The target is the DUF4352 domain-containing protein from Actinomadura rudentiformis.

Target sequence: MSHSTWAAVAAATIAAAGVVGAAPQASASSASRVGASSSAGSVTTMAAGARYRGEVMCKAKGRWAKGYVETYGRPTGSGAFTRVLEWGWAIQKTSGNHSNSTVYAYKVINEGGSNWRWSGGPGYKGDAVEDSRFHKGKMINNTTIGYGPPYGEHAIVFTFVLDKGTGGECNAWLRVPNLKWKG

Starting binder sequence: IEDLLEEIFELLDEARYNPEINRWQAEFKRILRLSKAGEKATARRQARRLIAELRRAIEEARQ

The predicted pose of the binder on its target:
Amino acid sequence: MSHSTWAAVAAATIAAAGVVGAAPQASASSASRVGASSSAGSVTTMAAGARYRGEVMCKAKGRWAKGYVETYGRPTGSGAFTRVLEWGWAIQKTSGNHSNSTVYAYKVINEGGSNWRWSGGPGYKGDAVEDSRFHKGKMINNTTIGYGPPYGEHAIVFTFVLDKGTGGECNAWLRVPNLKWKG
Amino acid sequence: IEDLLEEIFELLDEARYNPEINRWQAEFKRILRLSKAGEKATARRQARRLIAELRRAIEEARQ
């Protein structure tokens, strides 16, 4: 039962986040019709929802790259979704002064076990600066993450294509449990 | 080339339920690598071909 596992994880943080007793329930209030899942099409948008941030990292050829998203709330049960309000990236500074890396953030949907289907995504940046600082991405597509039926988790994958000199490619997976309350 | 890449990204989102979506996403990644490698004419040619294929698939789905 995946949402009871979520409650246990939330319970593990209760001492620090007693006010976040709504964290297991945040999924019920954060979905919007635009970009929302089919099961969340009539869900009330959270009027003053807590902002959550997920941040993930991958490495290629000794360089780190990070992706993040920000949402209202964190989905906690089947049919619960939240909209990606913001995404961004950071790439480790290297020798030299020019960025020539690429990052794209795309949505994937679990179709069972290790099977994931690509399903659009919030955006990309074709000339991403490598200065070790976070930069906001352009929101090209409305995107949600959460837990559906008929499928499992909806997540974001950040793919970084680093410069060809010392480059490589790495992927950083942002799952719903990666979302942490910012407050 | 960025105009073309942005258009592809939008079209991929619109076509996300098409059975070919994973193949098209792989083509998009290849075009990104070509552009980054400085193969700009090849990247543009492949980007335009992918755009045409995506637009056709989207139009067919509307009918």

All structures and effects of sequence changes are computed predictions, not measurements.

## Design 1: E2->L and E6->Q

With E2->L and E6->Q, the binder is predicted to hold the target more loosely than the starting design does. Both original glutamates lie in helix 1 and hydrogen-bond to target Y124, and E6 also forms a salt bridge with target K138. The variant has no reliable pose, so lost polar contacts are only a possible cause. Neither swap is kept.

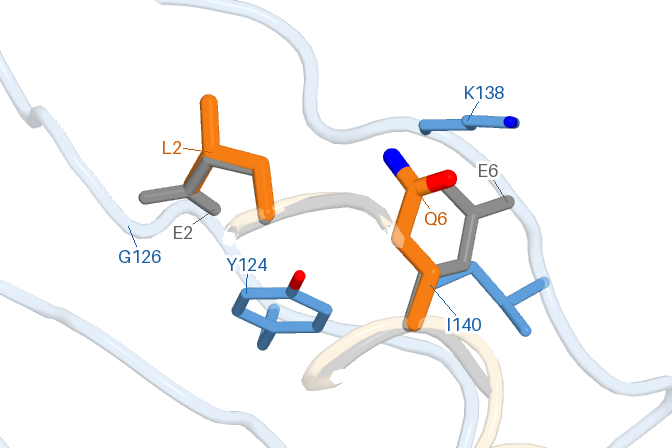
E2->L and E6->Q on the earlier pose, with old side chains gray, new ones orange, and target Y124, G126, K138 and I140 blue. In every panel, a dashed line is a polar contact in that particular model; the discussion ignores those that don't recur across predictions.

## Design 2: E6->F and L12->F

With E6->F and L12->F installed, the design is expected to be a poorer binder than the start. The swaps remove the charge facing target K138 and enlarge the helix 1 side chain resting on target W118. The rings may fit badly, but their placement is uncertain and their effects cannot be separated. Both are dropped.

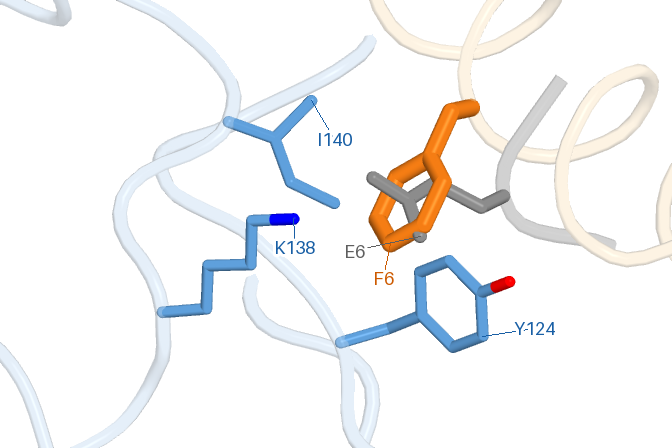
E6->F with target Y124, K138 and I140.

## Design 3: L12->V

L12->V pushes predicted binding upward. Valine meets target W118 as leucine does, so a shorter aliphatic group appears sufficient. Elsewhere, binder D13 loses contact with target G120, and binder K29 with target T159. These changes do not explain the gain, but this becomes the best design so far.

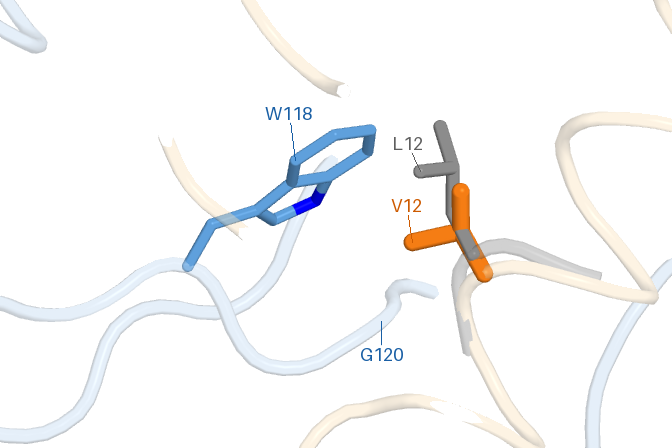
L12->V with target W118 and G120, the old binder laid onto the new pose.

## Design 4: F9->K

The F9->K variant is predicted to bind far more loosely than the best design so far. In helix 1, F9 lies against target Y104, G121, G123 and Y124. Tyrosine rings and exposed glycine backbone suit a flat, nonpolar partner, which a flexible, charged lysine probably cannot imitate. No dependable pose emerges, and F9 stays.

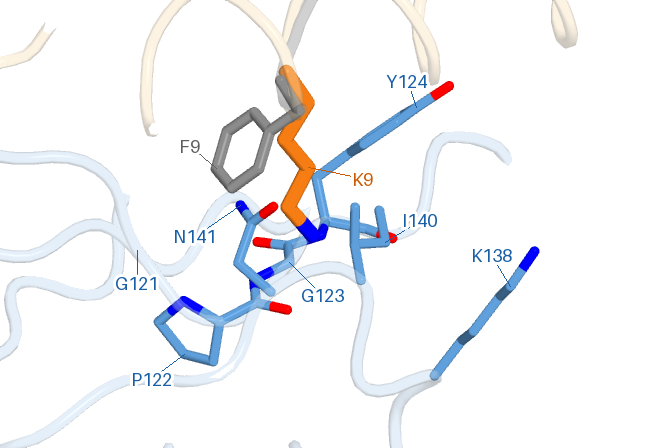
F9->K on the earlier pose, with target residues including G121, G123, Y124 and I140.

## Design 5: E6->L and N22->D

Carrying E6->L and N22->D, the design is expected to be a much inferior binder. Leucine cannot keep the salt bridge to target K138. In helix 2, N22 hydrogen-bonds to the backbone of target W118, a role that may need the amide donor aspartate lacks. Either loss could matter, and the variant cannot be placed with confidence. Both swaps are discarded.

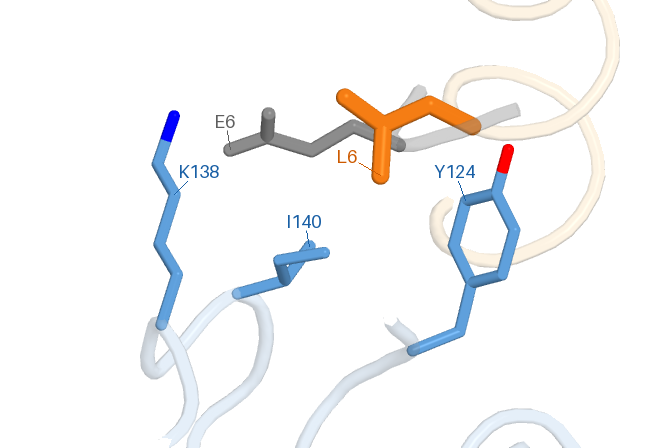
E6->L with target Y124, K138 and I140.

## Design 6: E6->Q and V12->L

Together, E6->Q and V12->L push predicted binding sharply upward. Binder position 6 leaves target K138 and I140 to rest on Y124, while the restored L12 still meets target W118. Binder D13 gains hydrogen bonds to target N141 and the G121 backbone, and binder R16 reaches target G120, although binder E2, F9 and E10 give up some contacts.

This is now the best design so far. It differs from the start only by E6->Q, so that swap accounts for the advantage over the start, perhaps by letting helix 1 settle differently.

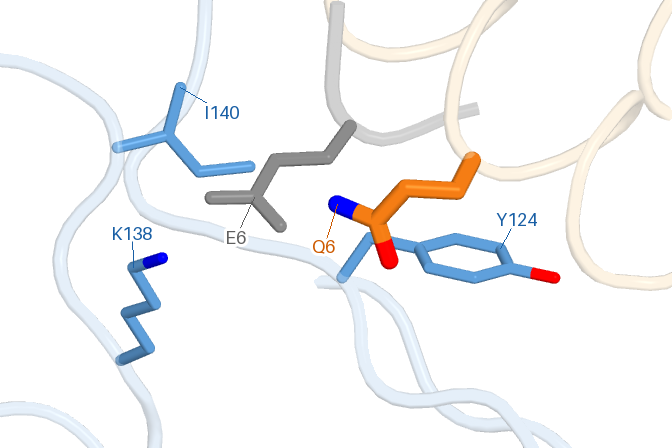
E6->Q with target Y124, K138 and I140.

## Design 7: F9->A

After F9->A, the binder is predicted to hold the target far more loosely. The F9 ring now spans target Y104, W118, G121, G123, Y124 and I140, whereas the alanine variant finds no reliable pose. Alanine adds no charge, so its result and that of lysine together suggest that the ring itself matters. F9 is retained.

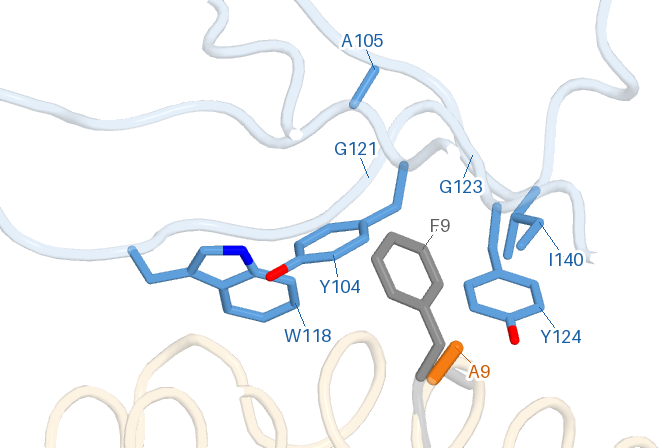
F9->A on the earlier pose, with target residues including Y104, W118, Y124 and I140.

## Design 8: Y17->L

With Y17->L in place, the design is expected to be a far weaker binder. Y17, in the binder's loop, only grazes target R117, and L17 makes a backbone hydrogen bond to it. However, the pose shifts: binder Q6 leaves target Y124, and binder F9 and D13 lose their contacts with target G121. The tyrosine may help position helix 1 indirectly, and it stays.

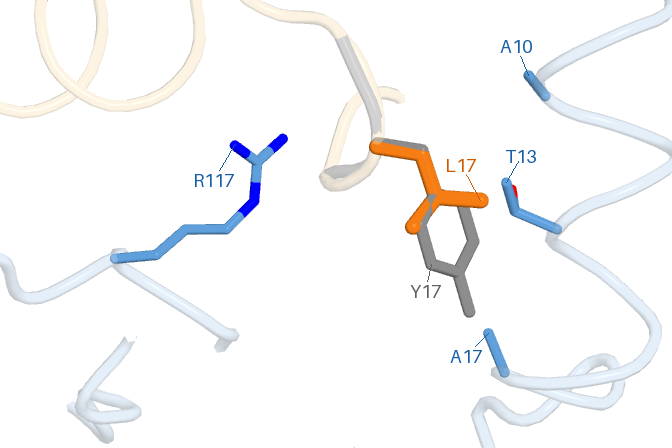
Y17->L with target A10, T13, A17 and R117, the old binder laid onto the new pose.

## Design 9: N22->H

N22->H drives predicted binding steeply downward. In the best design so far, N22 hydrogen-bonds to the backbone of target W116 and W118. A compact amide suits such pairing with a strand, and the bulkier imidazole may miss the required geometry. The variant's pose is unresolved, and the swap is dropped.

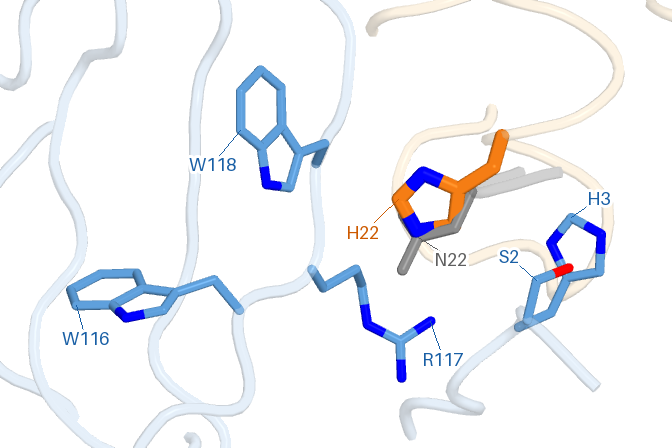
N22->H with target S2, H3, W116, R117 and W118.

## Design 10: D13->L and R33->K

The variant with D13->L and R33->K is predicted to bind much more loosely. A leucine side chain cannot reproduce the hydrogen bonds from binder D13 to target G121 and N141. Lysine keeps the charge of R33, which pairs with target E169 from helix 2, but has less reach. The first change is chemically harsher, yet neither is isolated and no trustworthy pose results. Neither is kept.

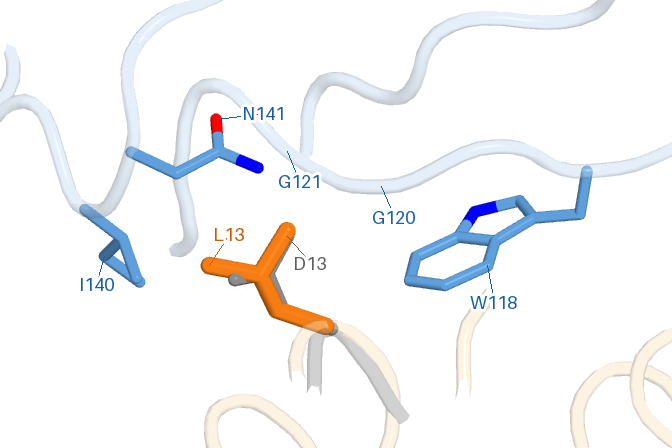
D13->L on the earlier pose, with target W118, G120, G121, I140 and N141.

## Design 11: Q25->H

With Q25->H installed, the design is expected to be a superior binder. In helix 2, Q25 hydrogen-bonds to target Y104 and touches target W118. Histidine preserves both interactions and adds packing against target Y104 and Y106. A polar ring plausibly suits this aromatic patch by offering a flat face as well as a hydrogen bond. This becomes the best design so far.

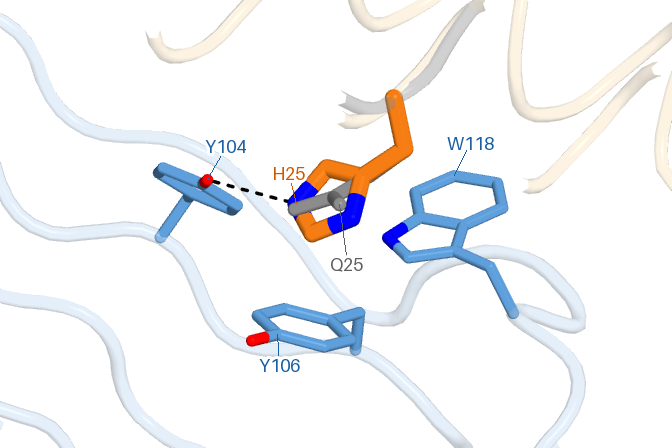
Q25->H with target Y104, Y106 and W118.

## Design 12: F28->L

F28->L sends predicted binding far downward. F28 reaches from helix 2 to target Y104 and Y124, while leucine only brushes Y104. Binder K36 also loses its hydrogen bond to target T102. Leucine seems too small to bridge the tyrosines, and the swap is discarded.

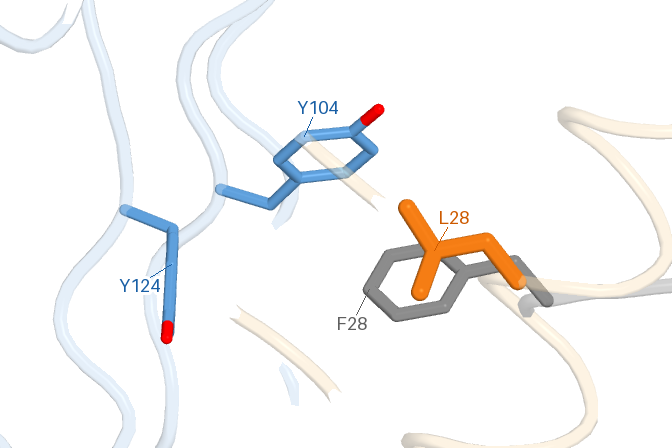
F28->L with target Y104 and Y124.

## Design 13: F28->W and L32->F

With F28->W and L32->F, the binder is predicted to attach far more loosely. W28 still meets target Y104 and Y124. One turn along helix 2, F32 keeps target T102 and Y104 but exchanges V161 for Y124 and G126.

The binder moves and makes some new contacts, but its E2 loses a hydrogen bond to target Y124 and its F9 leaves target Y104. The combined bulk may displace helix 1. Neither swap is carried forward.

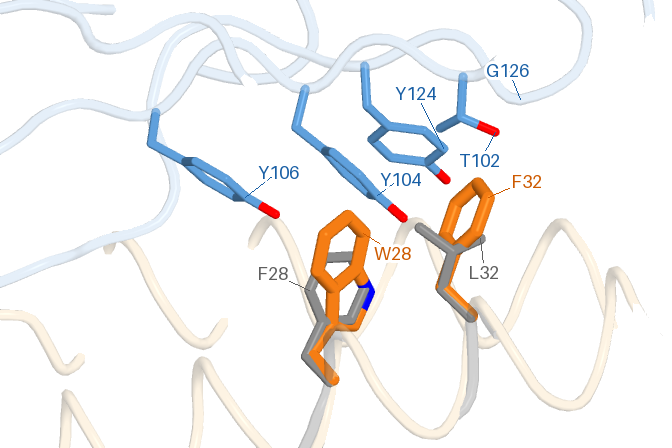
F28->W and L32->F with target T102, Y104, Y106, Y124 and G126, the old binder laid onto the new pose.

## Design 14: F28->Y

Bearing F28->Y, the design is expected to be an inferior binder. Tyrosine touches target Y104 and Y124 just as phenylalanine does, so the contacts leave the decline unexplained. Burying a hydroxyl without a partner is one possible cost. F28 stays.

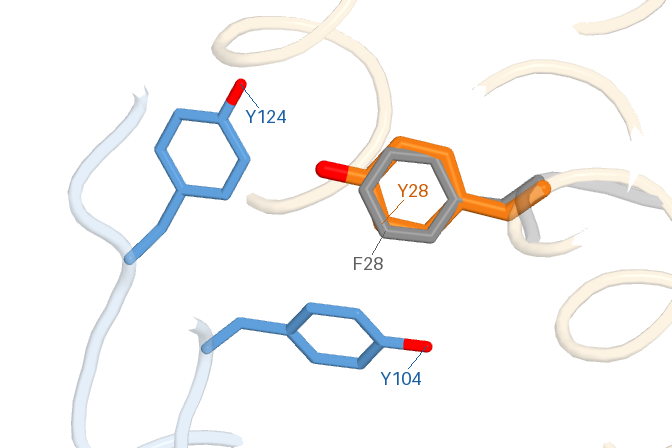
F28->Y with target Y104 and Y124.

## Design 15: L5->V

L5->V lowers predicted binding. Both side chains lean on target Y124 from helix 1, and no change in contacts accounts for the result. Valine may cover the ring less fully or favor the helix less, and it is not adopted.

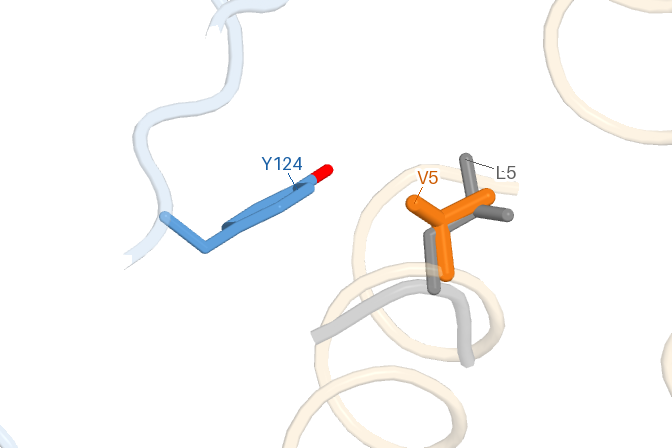
L5->V with target Y124.

## Design 16: Q6->E and L34->A

The variant with Q6->E and L34->A is predicted to bind about as tightly as the best design so far, which stays unchanged. Glutamate rests on target Y124 as glutamine does, without regaining the salt bridge to target K138. Position 34, in helix 2, makes no consistent target contact with either side chain. Unless the swaps offset each other, the charge at position 6 seems to matter little in this background.

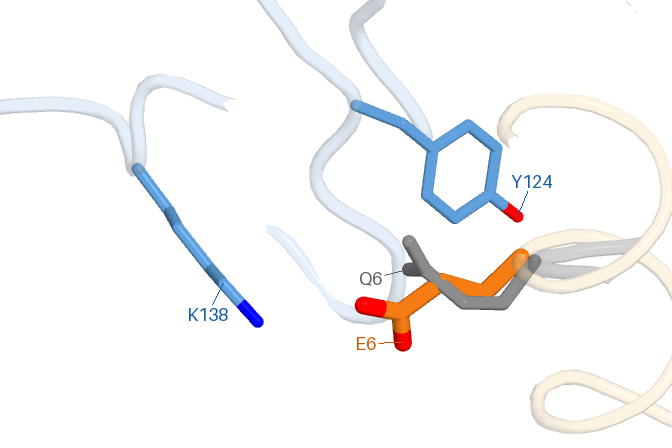
Q6->E with target Y124 and K138.

## Design 17: L12->G

With L12->G installed, the design is expected to be a much poorer binder. Glycine scarcely reaches target W118, against which leucine sits. Binder R16 also leaves W118 and binder L32 leaves target Y104, while binder E10 and D13 alter their contacts. Lost nonpolar cover and a more flexible helix are both plausible causes. L12 is retained.

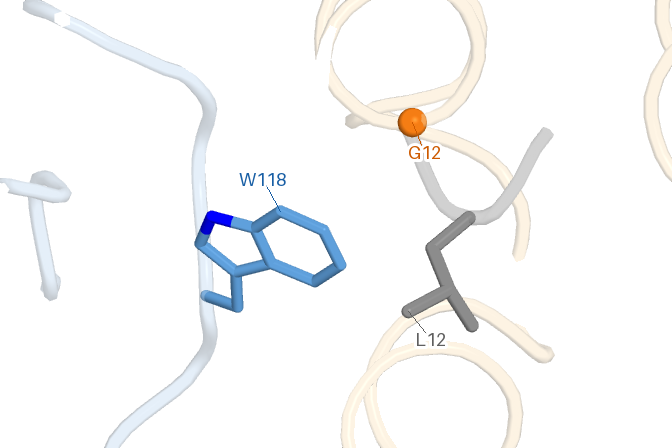
L12->G with target W118.

## The best design and what the predictions favor

Design 11 is the best overall. It carries E6->Q and Q25->H, has a confidently modelled interface, and is predicted to bind far better than the start.

Final sequence: IEDLLQEIFELLDEARYNPEINRWHAEFKRILRLSKAGEKATARRQARRLIAELRRAIEEARQ

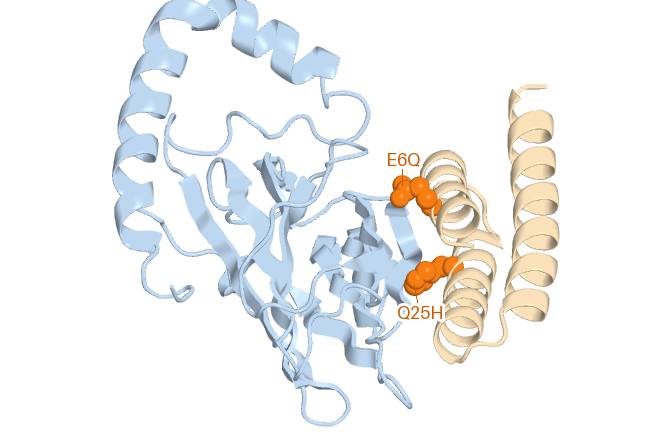
The final complex, with the target pale blue, the binder pale orange, and the E6->Q and Q25->H side chains as orange spheres.

The predictions favor a binder that covers target Y104, W118 and Y124 with closely fitted side chains. That means phenylalanine at binder positions 9 and 28, leucine at 5, leucine or valine at 12, and histidine at 25. Glutamine at 6 helps the starting sequence, although glutamate appears tolerated alongside H25 and A34.

Around this core, the favored pose pairs binder D13 with target G121 and N141, binder N22 with the backbone of target W116 and W118, and binder K29 and R33 with target E169. Of these polar positions, only 22 is tested alone, and asparagine is strongly preferred to histidine.

The predictions argue against removing the ring at binder position 9, shrinking or hydroxylating F28, enlarging 28 and 32 together, or placing glycine at 12. They also favor keeping Y17 in the binder's loop, despite its slight contact with the target.